The binder covers two neighboring features of its target: the exposed edge of a β-sheet, and a greasy face next to it built from leucines, phenylalanines and tryptophans. The target is type II secretion system protein N from Pseudomonadota, part of the machinery that carries proteins across the bacterial outer membrane. The chain shown may be only one of its domains. Everything said here about structure and binding comes from computed models, not from measurements.

Target sequence: TPFTTLDLQGDVRLGWPDWRMIGQNAFGQLTVTIDSMSSRVSRVKPLGSYRAVLQAKGTDADLDLSTTQGPLFLDGHGSFGPGHGSFRGTAHAAPEQQANLAGLLNLLGHPIGNNQVSLIFGDATR

Starting binder, 63 residues: MESARERLRRKILRAFMEFLEELIKRAKDAMRRSSSSSGDGEYSFRVRIKITADGSVEIFMER

In silico complex, binder last:
């Protein structure tokens, strides 16, 4: 049986309070909330709850990620389009869970001090 | 030099992009059922996203 590297689960609410389609192009806002996210690779459950807001701009979209509830805090900004995507942000753990989440944080990002990691995903070119 | 963690991070991004594409598709389908090119709405579901060591990405959605 293949080893599972990451196994995430959670309750998702998808909303589009202002969304318009013109052909294949999307414009407006899409909100995604993930409640009580967990992973089989972590004994800390839940890891947290998060909110992502996408601003669609035709073929591309900007994304803002924030945390509504810890102990794993994720925040950042990304940009996505056909055949490309990137995300830049930070993560840290609530003090009482720092030891328990250290491994996951180091898997996700690069340490930048003060028990934080920088999250850099995808094509981070100019 | 690319490390195992950097490869994993690329797979995480791919999984996230596939998830977003599926969410957009679901919003598009809901709008088509309303016979409108614009509007608002909401869906709720449980998701599981698995990334295996060989690079496979699996996304499961259930209500």
């Amino acid at each position: 049986t293949p080893f599972t590297t990451l196994d995430l689960q959670g309750d998702v609410r998808l909303g589009w309070p202002d969304w318009r389609m013109i052909g294949q192009n999307a414009f407006g806002q899409l909100t995604v909330t993930i409640d009580s996210m967990s992973s089989r690779v972590s004994r800390v459950k839940p890891l947290g709850s998060y909110r992502a807001v996408l601003q669609a701009k035709g073929t591309d979209a900007d994304l803002d990620l924030s945390t509504t509830q810890g102990p794993l805090f994720l925040d950042g900004h990304g940009s996505f389009g056909p055949g490309h995507g990137s995300f830049r942000g930070t993560a840290h753990a609530a003090p009482e869970q720092q030891a328990n989440l250290a491994g996951l944080l180091n898997l996700l990002g690069h340490p930048i001090g003060n028990n934080q990691v920088s999250l850099i995903f995808g094509d981070a070119t100019r | 030099m690319e490390s195992a963690r950097e490869r994993l991070r690329r797979k995480i991004l791919r999984a996230f992009m596939e998830f977003l594409e599926e969410l957009i598709k679901r919003a598009k389908d809901a709008m088509r059922r309303s016979s409108s090119s614009s509007g608002d709405g909401e869906y709720s579901f449980r998701v599981r996203i698995k990334i295996t060591a060989d690079g496979s990405v699996e996304i499961f959605m259930e209500r």

In the starting model, a binder strand (residues 41 to 51) paired backbone to backbone with the target strand running from W16 back to T5. The binder's long helix lay across the greasy face. Its L20 sat among the target's L54, L63 and F80, its L23 against L14 and V32, and its A27 and A30 against W16. Near the start of the helix, R9 reached the target's backbone around L107 to G109. Each mutant below was built on the working design, the best one predicted so far.

The first mutant carried L20I, R26Y, K28P and Y43W. L20 packed on L54, L63 and F80, and K28 on M21. R26 only grazed L14, while Y43 paired with L14 through its backbone and lay on W16. In the models, the four changes together seemed to diminish affinity. I20 kept only F80, Y26 and P28 held no lasting contact, and W43 preserved what Y43 had. Isoleucine's different shape may have filled the pocket less well, though the changes cannot be separated. The working design stayed as it was.

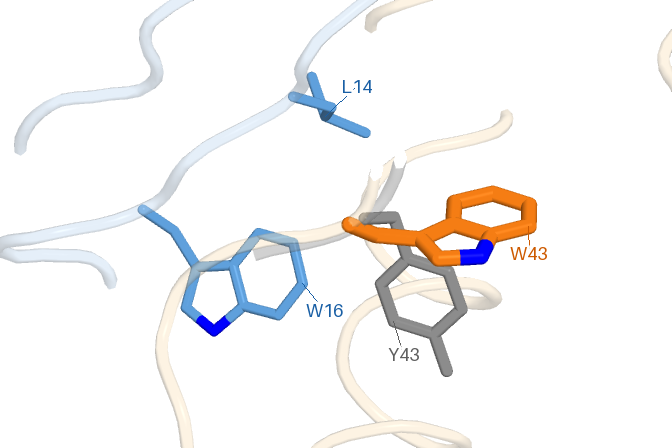
Close-up of Y43W near target residues L14 and W16, with the old side chain in gray, the new one in orange and the target in blue. Throughout, dashed lines are the polar contacts of just the one model drawn; some don't hold up in repeat predictions, and the text doesn't count them.

The next mutant combined L8N, I12Y and V47S. L8 packed on T5 and L107, I12 on L6 and F121, and V47 on V12 while its backbone paired with G10. In terms of binding the target, this set presumably made the binder inferior to the working design, which was kept. N8 lost its contacts, Y12 exchanged F121 for L107, and S47 kept the backbone pairing but not V12. All three changes put polar groups where hydrophobic side chains had been, a likely but unproven cause.

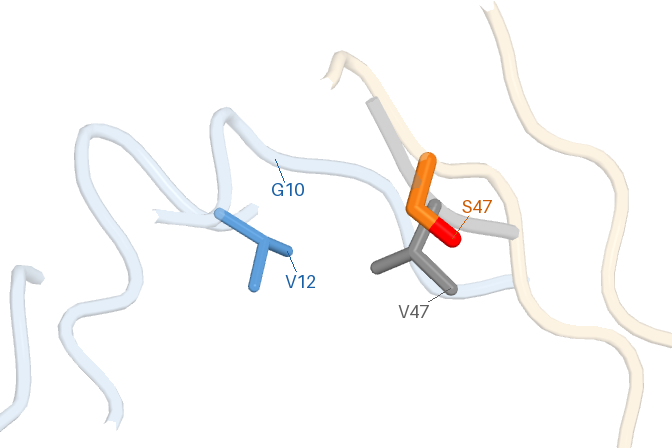
Close-up of V47S near target residues G10 and V12.

E42S was tried alone. E42 sits on the pairing strand and made only slight contact with R13, L14, G15 and W16. Carrying E42S, the binder was predicted to form an interaction with the target that matched that of the working design, which was not replaced. S42 still brushed L14, G15 and W16 but no longer R13. With so little contact there at the outset, there was probably little to lose.

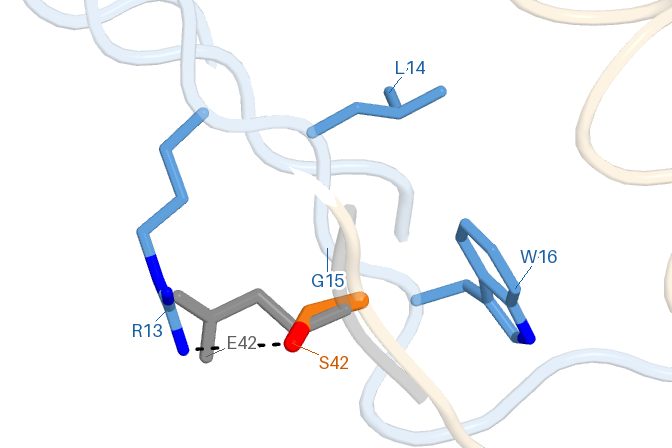
Close-up of E42S near target residues R13, L14, G15 and W16.

V47N returned to the strand's V47, which packed on V12 and paired with G10. Once V47N was in the sequence, predicted affinity was lower, and the change was dropped. N47 kept both contacts, but on the helix R9 lost its hydrogen bond to the backbone of L108, and both R9 and I12 drew away from F121. A polar amide is probably a poorer partner for V12 than valine's hydrocarbon.

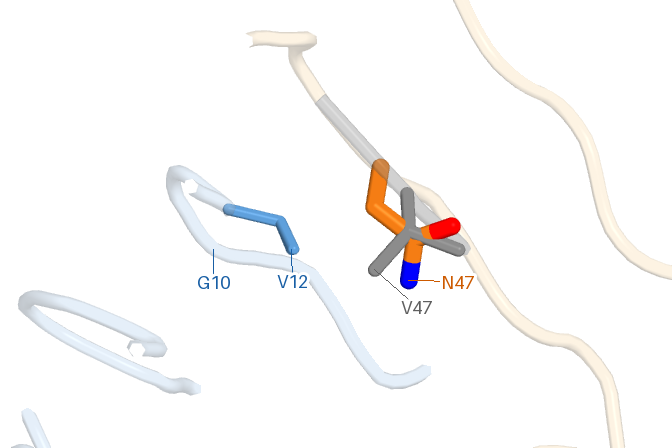
Close-up of V47N near target residues G10 and V12.

Another mutant joined E42V, R46Y, I49V and A53M. R46 hydrogen-bonded to Q9 and formed a salt bridge with D11. I49 paired with L8, A53's backbone bonded to F3 and T5, and E42 made its slight contacts. The combined variant, set against the working design, was a weaker predicted binder of the target and was set aside. Y46 merely grazed G10 and D11, V49 kept its pairing, and M53 moved its pairing to T4. The lost attraction between R46 and D11 may have contributed.

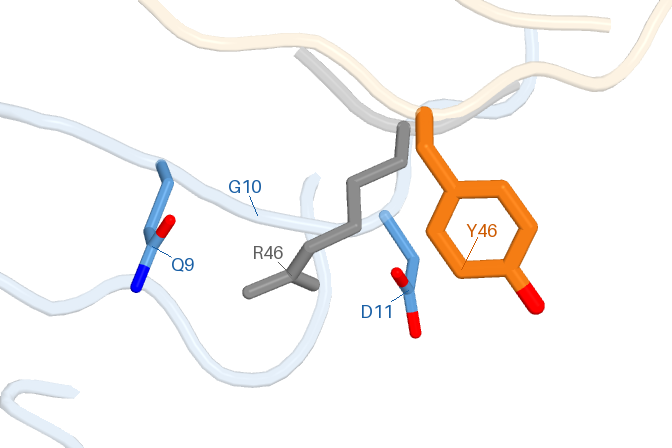
Close-up of R46Y near target residues Q9, G10 and D11.

L13F, G41N, I49M and A53Q came next. L13 packed on F80, G85 and F121, G41 and I49 paired with W16 and L8, and A53 bonded to F3 and T5. When these four changes were put into the binder, predicted affinity held, and the working design was retained. F13 spread over F80, G85, S86, F87, F121 and G122, and N41 added packing on W16. Q53, however, lost its backbone bonds, and S37 its pairing with M21. Gains and losses may have roughly cancelled.

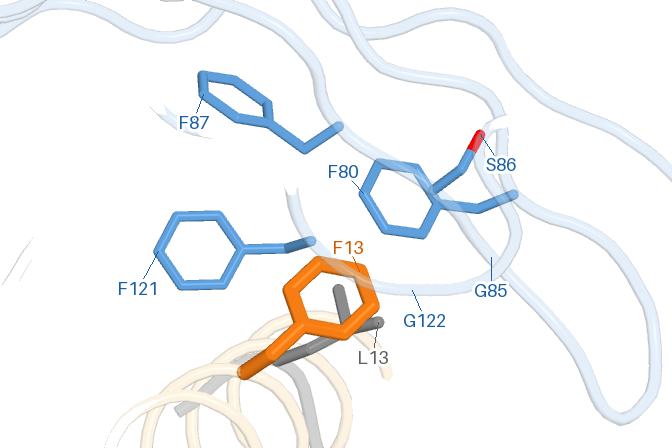
Close-up of L13F near target residues F80, G85, S86, F87, F121 and G122.

K28S was a single change on the helix, where K28 lay against M21. In the predictions, K28S seemed to enhance affinity by a large margin, and it was carried forward. S28 kept M21 and gained a hydrogen bond with W19, while E21 and I24 came to rest on F80. A short polar side chain probably suits this spot better than lysine's long, charged one.

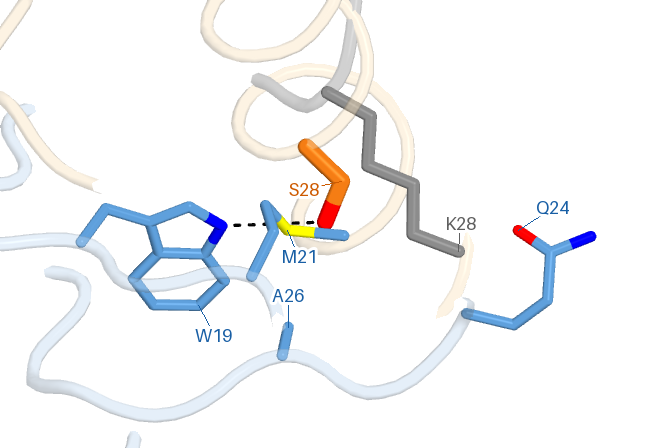
Close-up of K28S near target residues W19, M21, Q24 and A26.

S37T altered the loop between helix and strand, where S37 paired with M21 through its backbone. In terms of binding the target, S37T presumably made the binder on par with the working design, which did not change. T37 kept the pairing, and elsewhere R48 came near the target's R40, a like charge. Since the contact at this position is made by backbone, the swap of side chains probably mattered little.

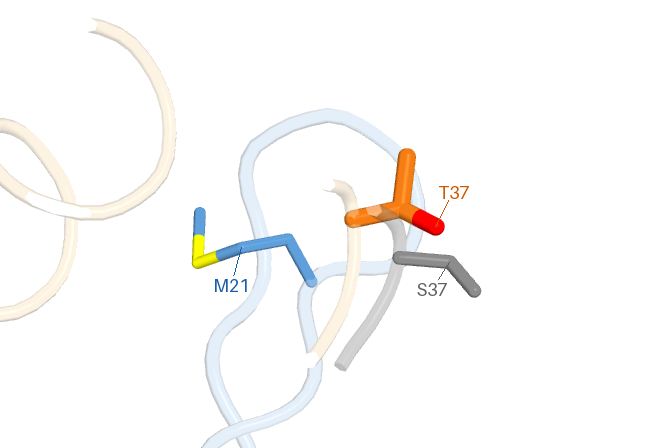
Close-up of S37T near target residue M21.

The following mutant carried L13E, E21R, Y43L and A53P. By now L13 packed on F121 and E21 on F80. Y43 paired with L14 and packed on L14 and W16, while A53 paired with F3. Carrying these changes, the binder was predicted to form a stronger interaction than that of the working design, and all four were kept. E13 stayed on F121, and L43 did all that Y43 had done. P53 packed on T4 in place of the F3 pairing. R21 stayed on F80 and added side-chain hydrogen bonds to the backbone of G81 and H84. Those bonds may have helped, but no change was tested alone.

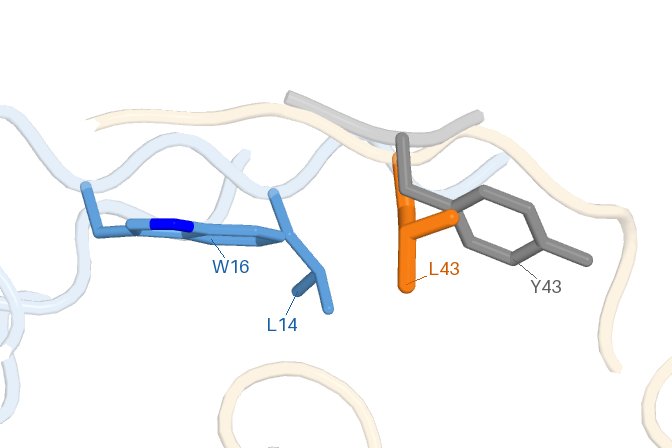
Close-up of Y43L near target residues L14 and W16.

F19Y, I24T, A27R and R46Q were then combined. F19 lightly touched V12 and I34, I24 packed on W19, L54 and F80, and A27 on W16 and W19. R46 held its salt bridge with D11. Once these changes were in the sequence, predicted affinity was far lower, and none was kept. The model no longer settled on a dependable placement for the binder, so new contacts cannot be read. Putting polar threonine and charged arginine against the greasy face is a plausible cause.

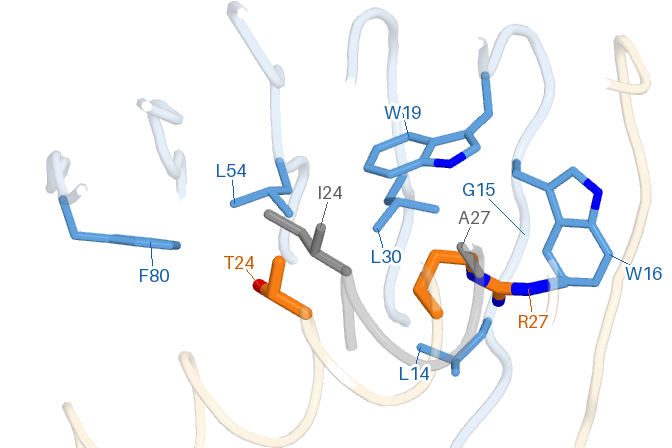
Close-up of I24T and A27R near target residues L14, G15, W16, W19, L30, L54 and F80.

I12F, G41I and L43F formed the next mutant. I12 packed on L6, L107 and L108, G41 paired with W16, and L43 paired with L14 while packing on L14 and W16. This variant, set against the working design, was a much weaker predicted binder of the target and was rejected. The strand had slipped along the target: I41 now paired with L14, F43 with V12, and I49 with L6. F12 lost L108, and R21 lost F80. Bulk in place of glycine may have favored the slip, but the three changes were not separated.

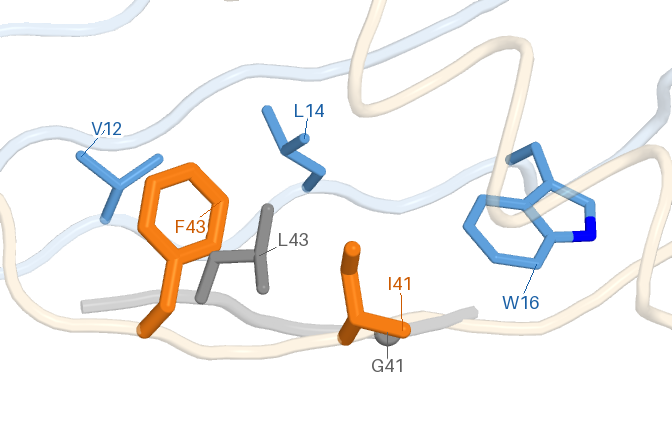
Close-up of G41I and L43F near target residues V12, L14 and W16, with the old binder laid onto the new pose.

S28N, F45L and K50R were introduced together. S28 hydrogen-bonded with W19, F45 paired with V12 and packed on V12 and L14, and K50 skimmed T5, L6 and D7. When these changes were put into the binder, predicted affinity rose, and all three joined the working design. N28 kept the bond with W19 and also packed on M21. L45 kept its pairing but lost its firm side-chain packing, and R50 still skimmed L6 and D7. Asparagine's slightly longer polar side chain may have helped, though its effect was not isolated.

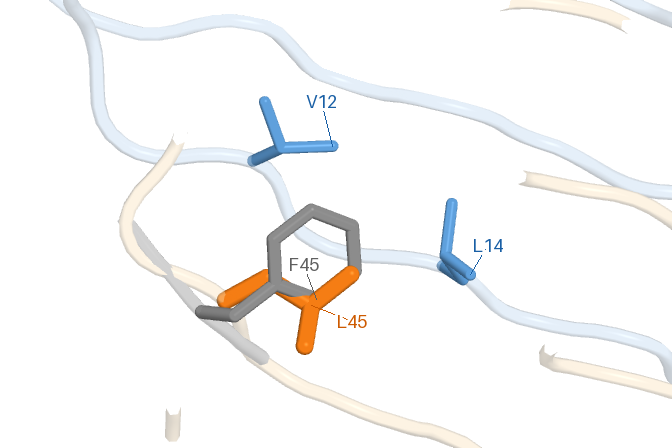
Close-up of F45L near target residues V12 and L14.

A30E tested the helix where A30 packed on W16. In the models, A30E seemed to leave affinity intact, so the working design stood. E30 still packed on W16. The charge was evidently tolerated here, perhaps because that contact survived.

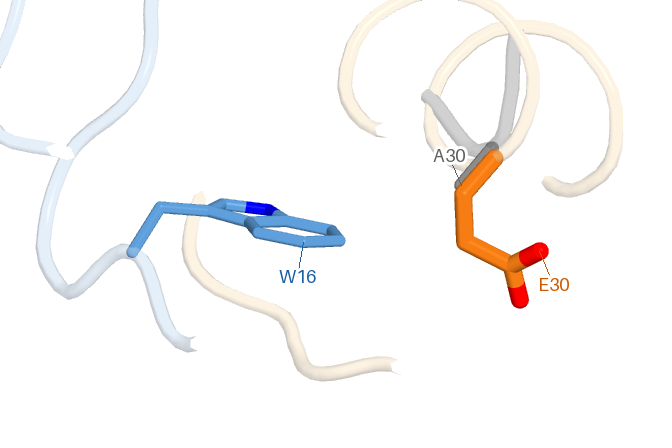
Close-up of A30E near target residue W16.

I49F altered the middle of the pairing strand, where I49 bonded to L8 through its backbone. In terms of binding the target, I49F presumably made the binder inferior to the working design, and it was not adopted. F49 kept the pairing. On the helix, R9 gained G109 and H110 while I12 lost L108. These contacts do not clearly explain the decline.

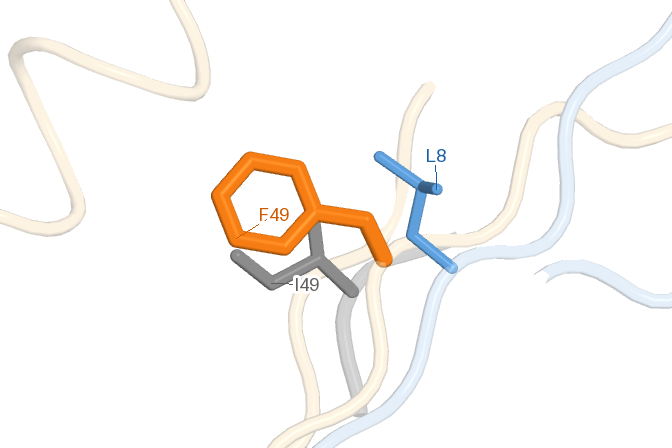
Close-up of I49F near target residue L8.

S37T appeared again, now with S38E and S44D. S37 paired with M21, S38 packed on R20, and S44 barely met V12 and R13. Carrying the three changes, the binder was predicted to form an interaction that matched that of the working design, which was left alone. T37 kept its pairing, and D44 formed a salt bridge with R13. E38 still packed on R20 but sat near D18, a like charge. The favorable and unfavorable charges may have offset each other.

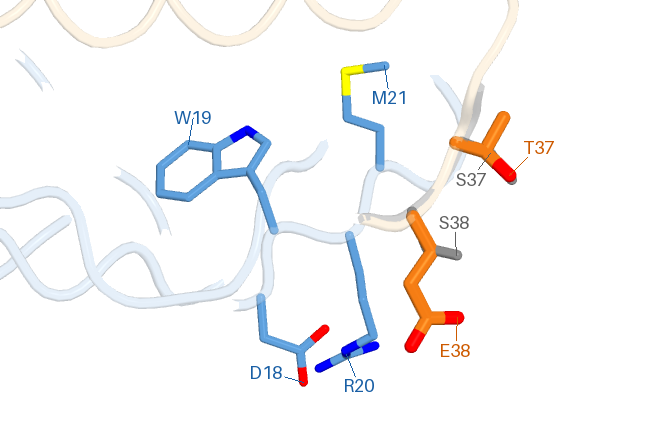
Close-up of S37T and S38E near target residues D18, W19, R20 and M21.

L20Y, G39F and G41F were made in one mutant. L20 packed on L54, L63 and F80, while G39 and G41 paired with W19 and W16. Once these changes were in the sequence, predicted affinity was far lower, and they were discarded. Again the model gave no trustworthy placement from which to read contacts. Three large aromatic side chains may simply have been too bulky for these positions, but their effects cannot be divided.

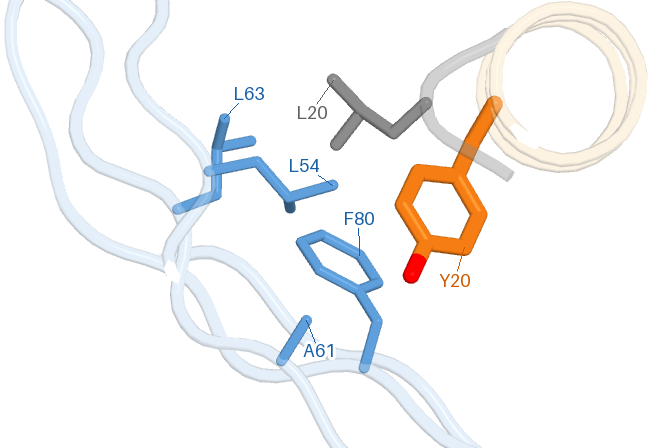
Close-up of L20Y near target residues L54, A61, L63 and F80.

The best design was therefore the one reached with S28N, F45L and K50R. Compared with the start it carries L13E, E21R, K28N, Y43L, F45L, K50R and A53P, and it is predicted to bind far better.

Final binder: MESARERLRRKIERAFMEFLRELIKRANDAMRRSSSSSGDGELSLRVRIRITPDGSVEIFMER

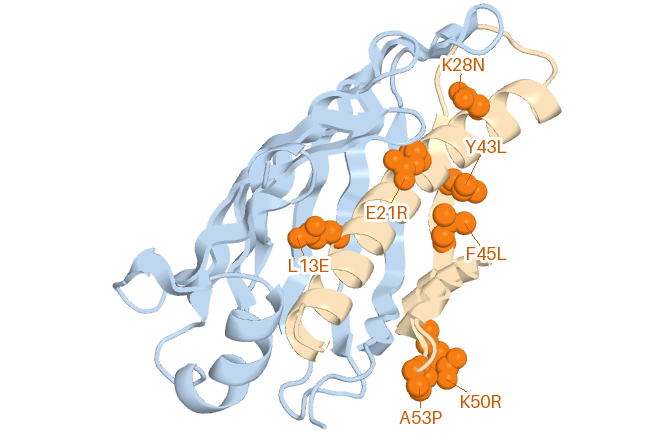
The whole final complex, with the target in pale blue, the binder in pale orange and the side chains that differ from the start as orange spheres.

What the predictions favor is a helix with a greasy face beside a strand that keeps its register. On the helix, L20, L23, I24 and A27 meet L14, V32, L54, F80 and the tryptophans W16 and W19. Hydrophobic side chains of fitting size suit these places. Replacements at 20, 24 and 27 appeared only in losing groups, so the warning against polar, charged or oversized residues there is reasonable but not isolated.

Position 28 gives the clearest lesson: it wants a short polar side chain that can bond with W19. Serine alone was far better than lysine, and asparagine served well in a group. At 21, arginine is a promising choice for reaching the backbone of G81 and H84, though it too was tested only in company.

On the strand, V47 should stay hydrophobic against V12, since asparagine alone weakened the prediction. Isoleucine is the safest choice at 49, where phenylalanine alone did harm. Leucine is well accepted at 43 and 45. Glycine is prudent at 41: asparagine was tolerated there within a group, but isoleucine and phenylalanine appeared only in mutants that fared far worse. Positions 30, 37 and 42 accepted the single changes tried, which makes them reasonable places to adjust other properties of the binder.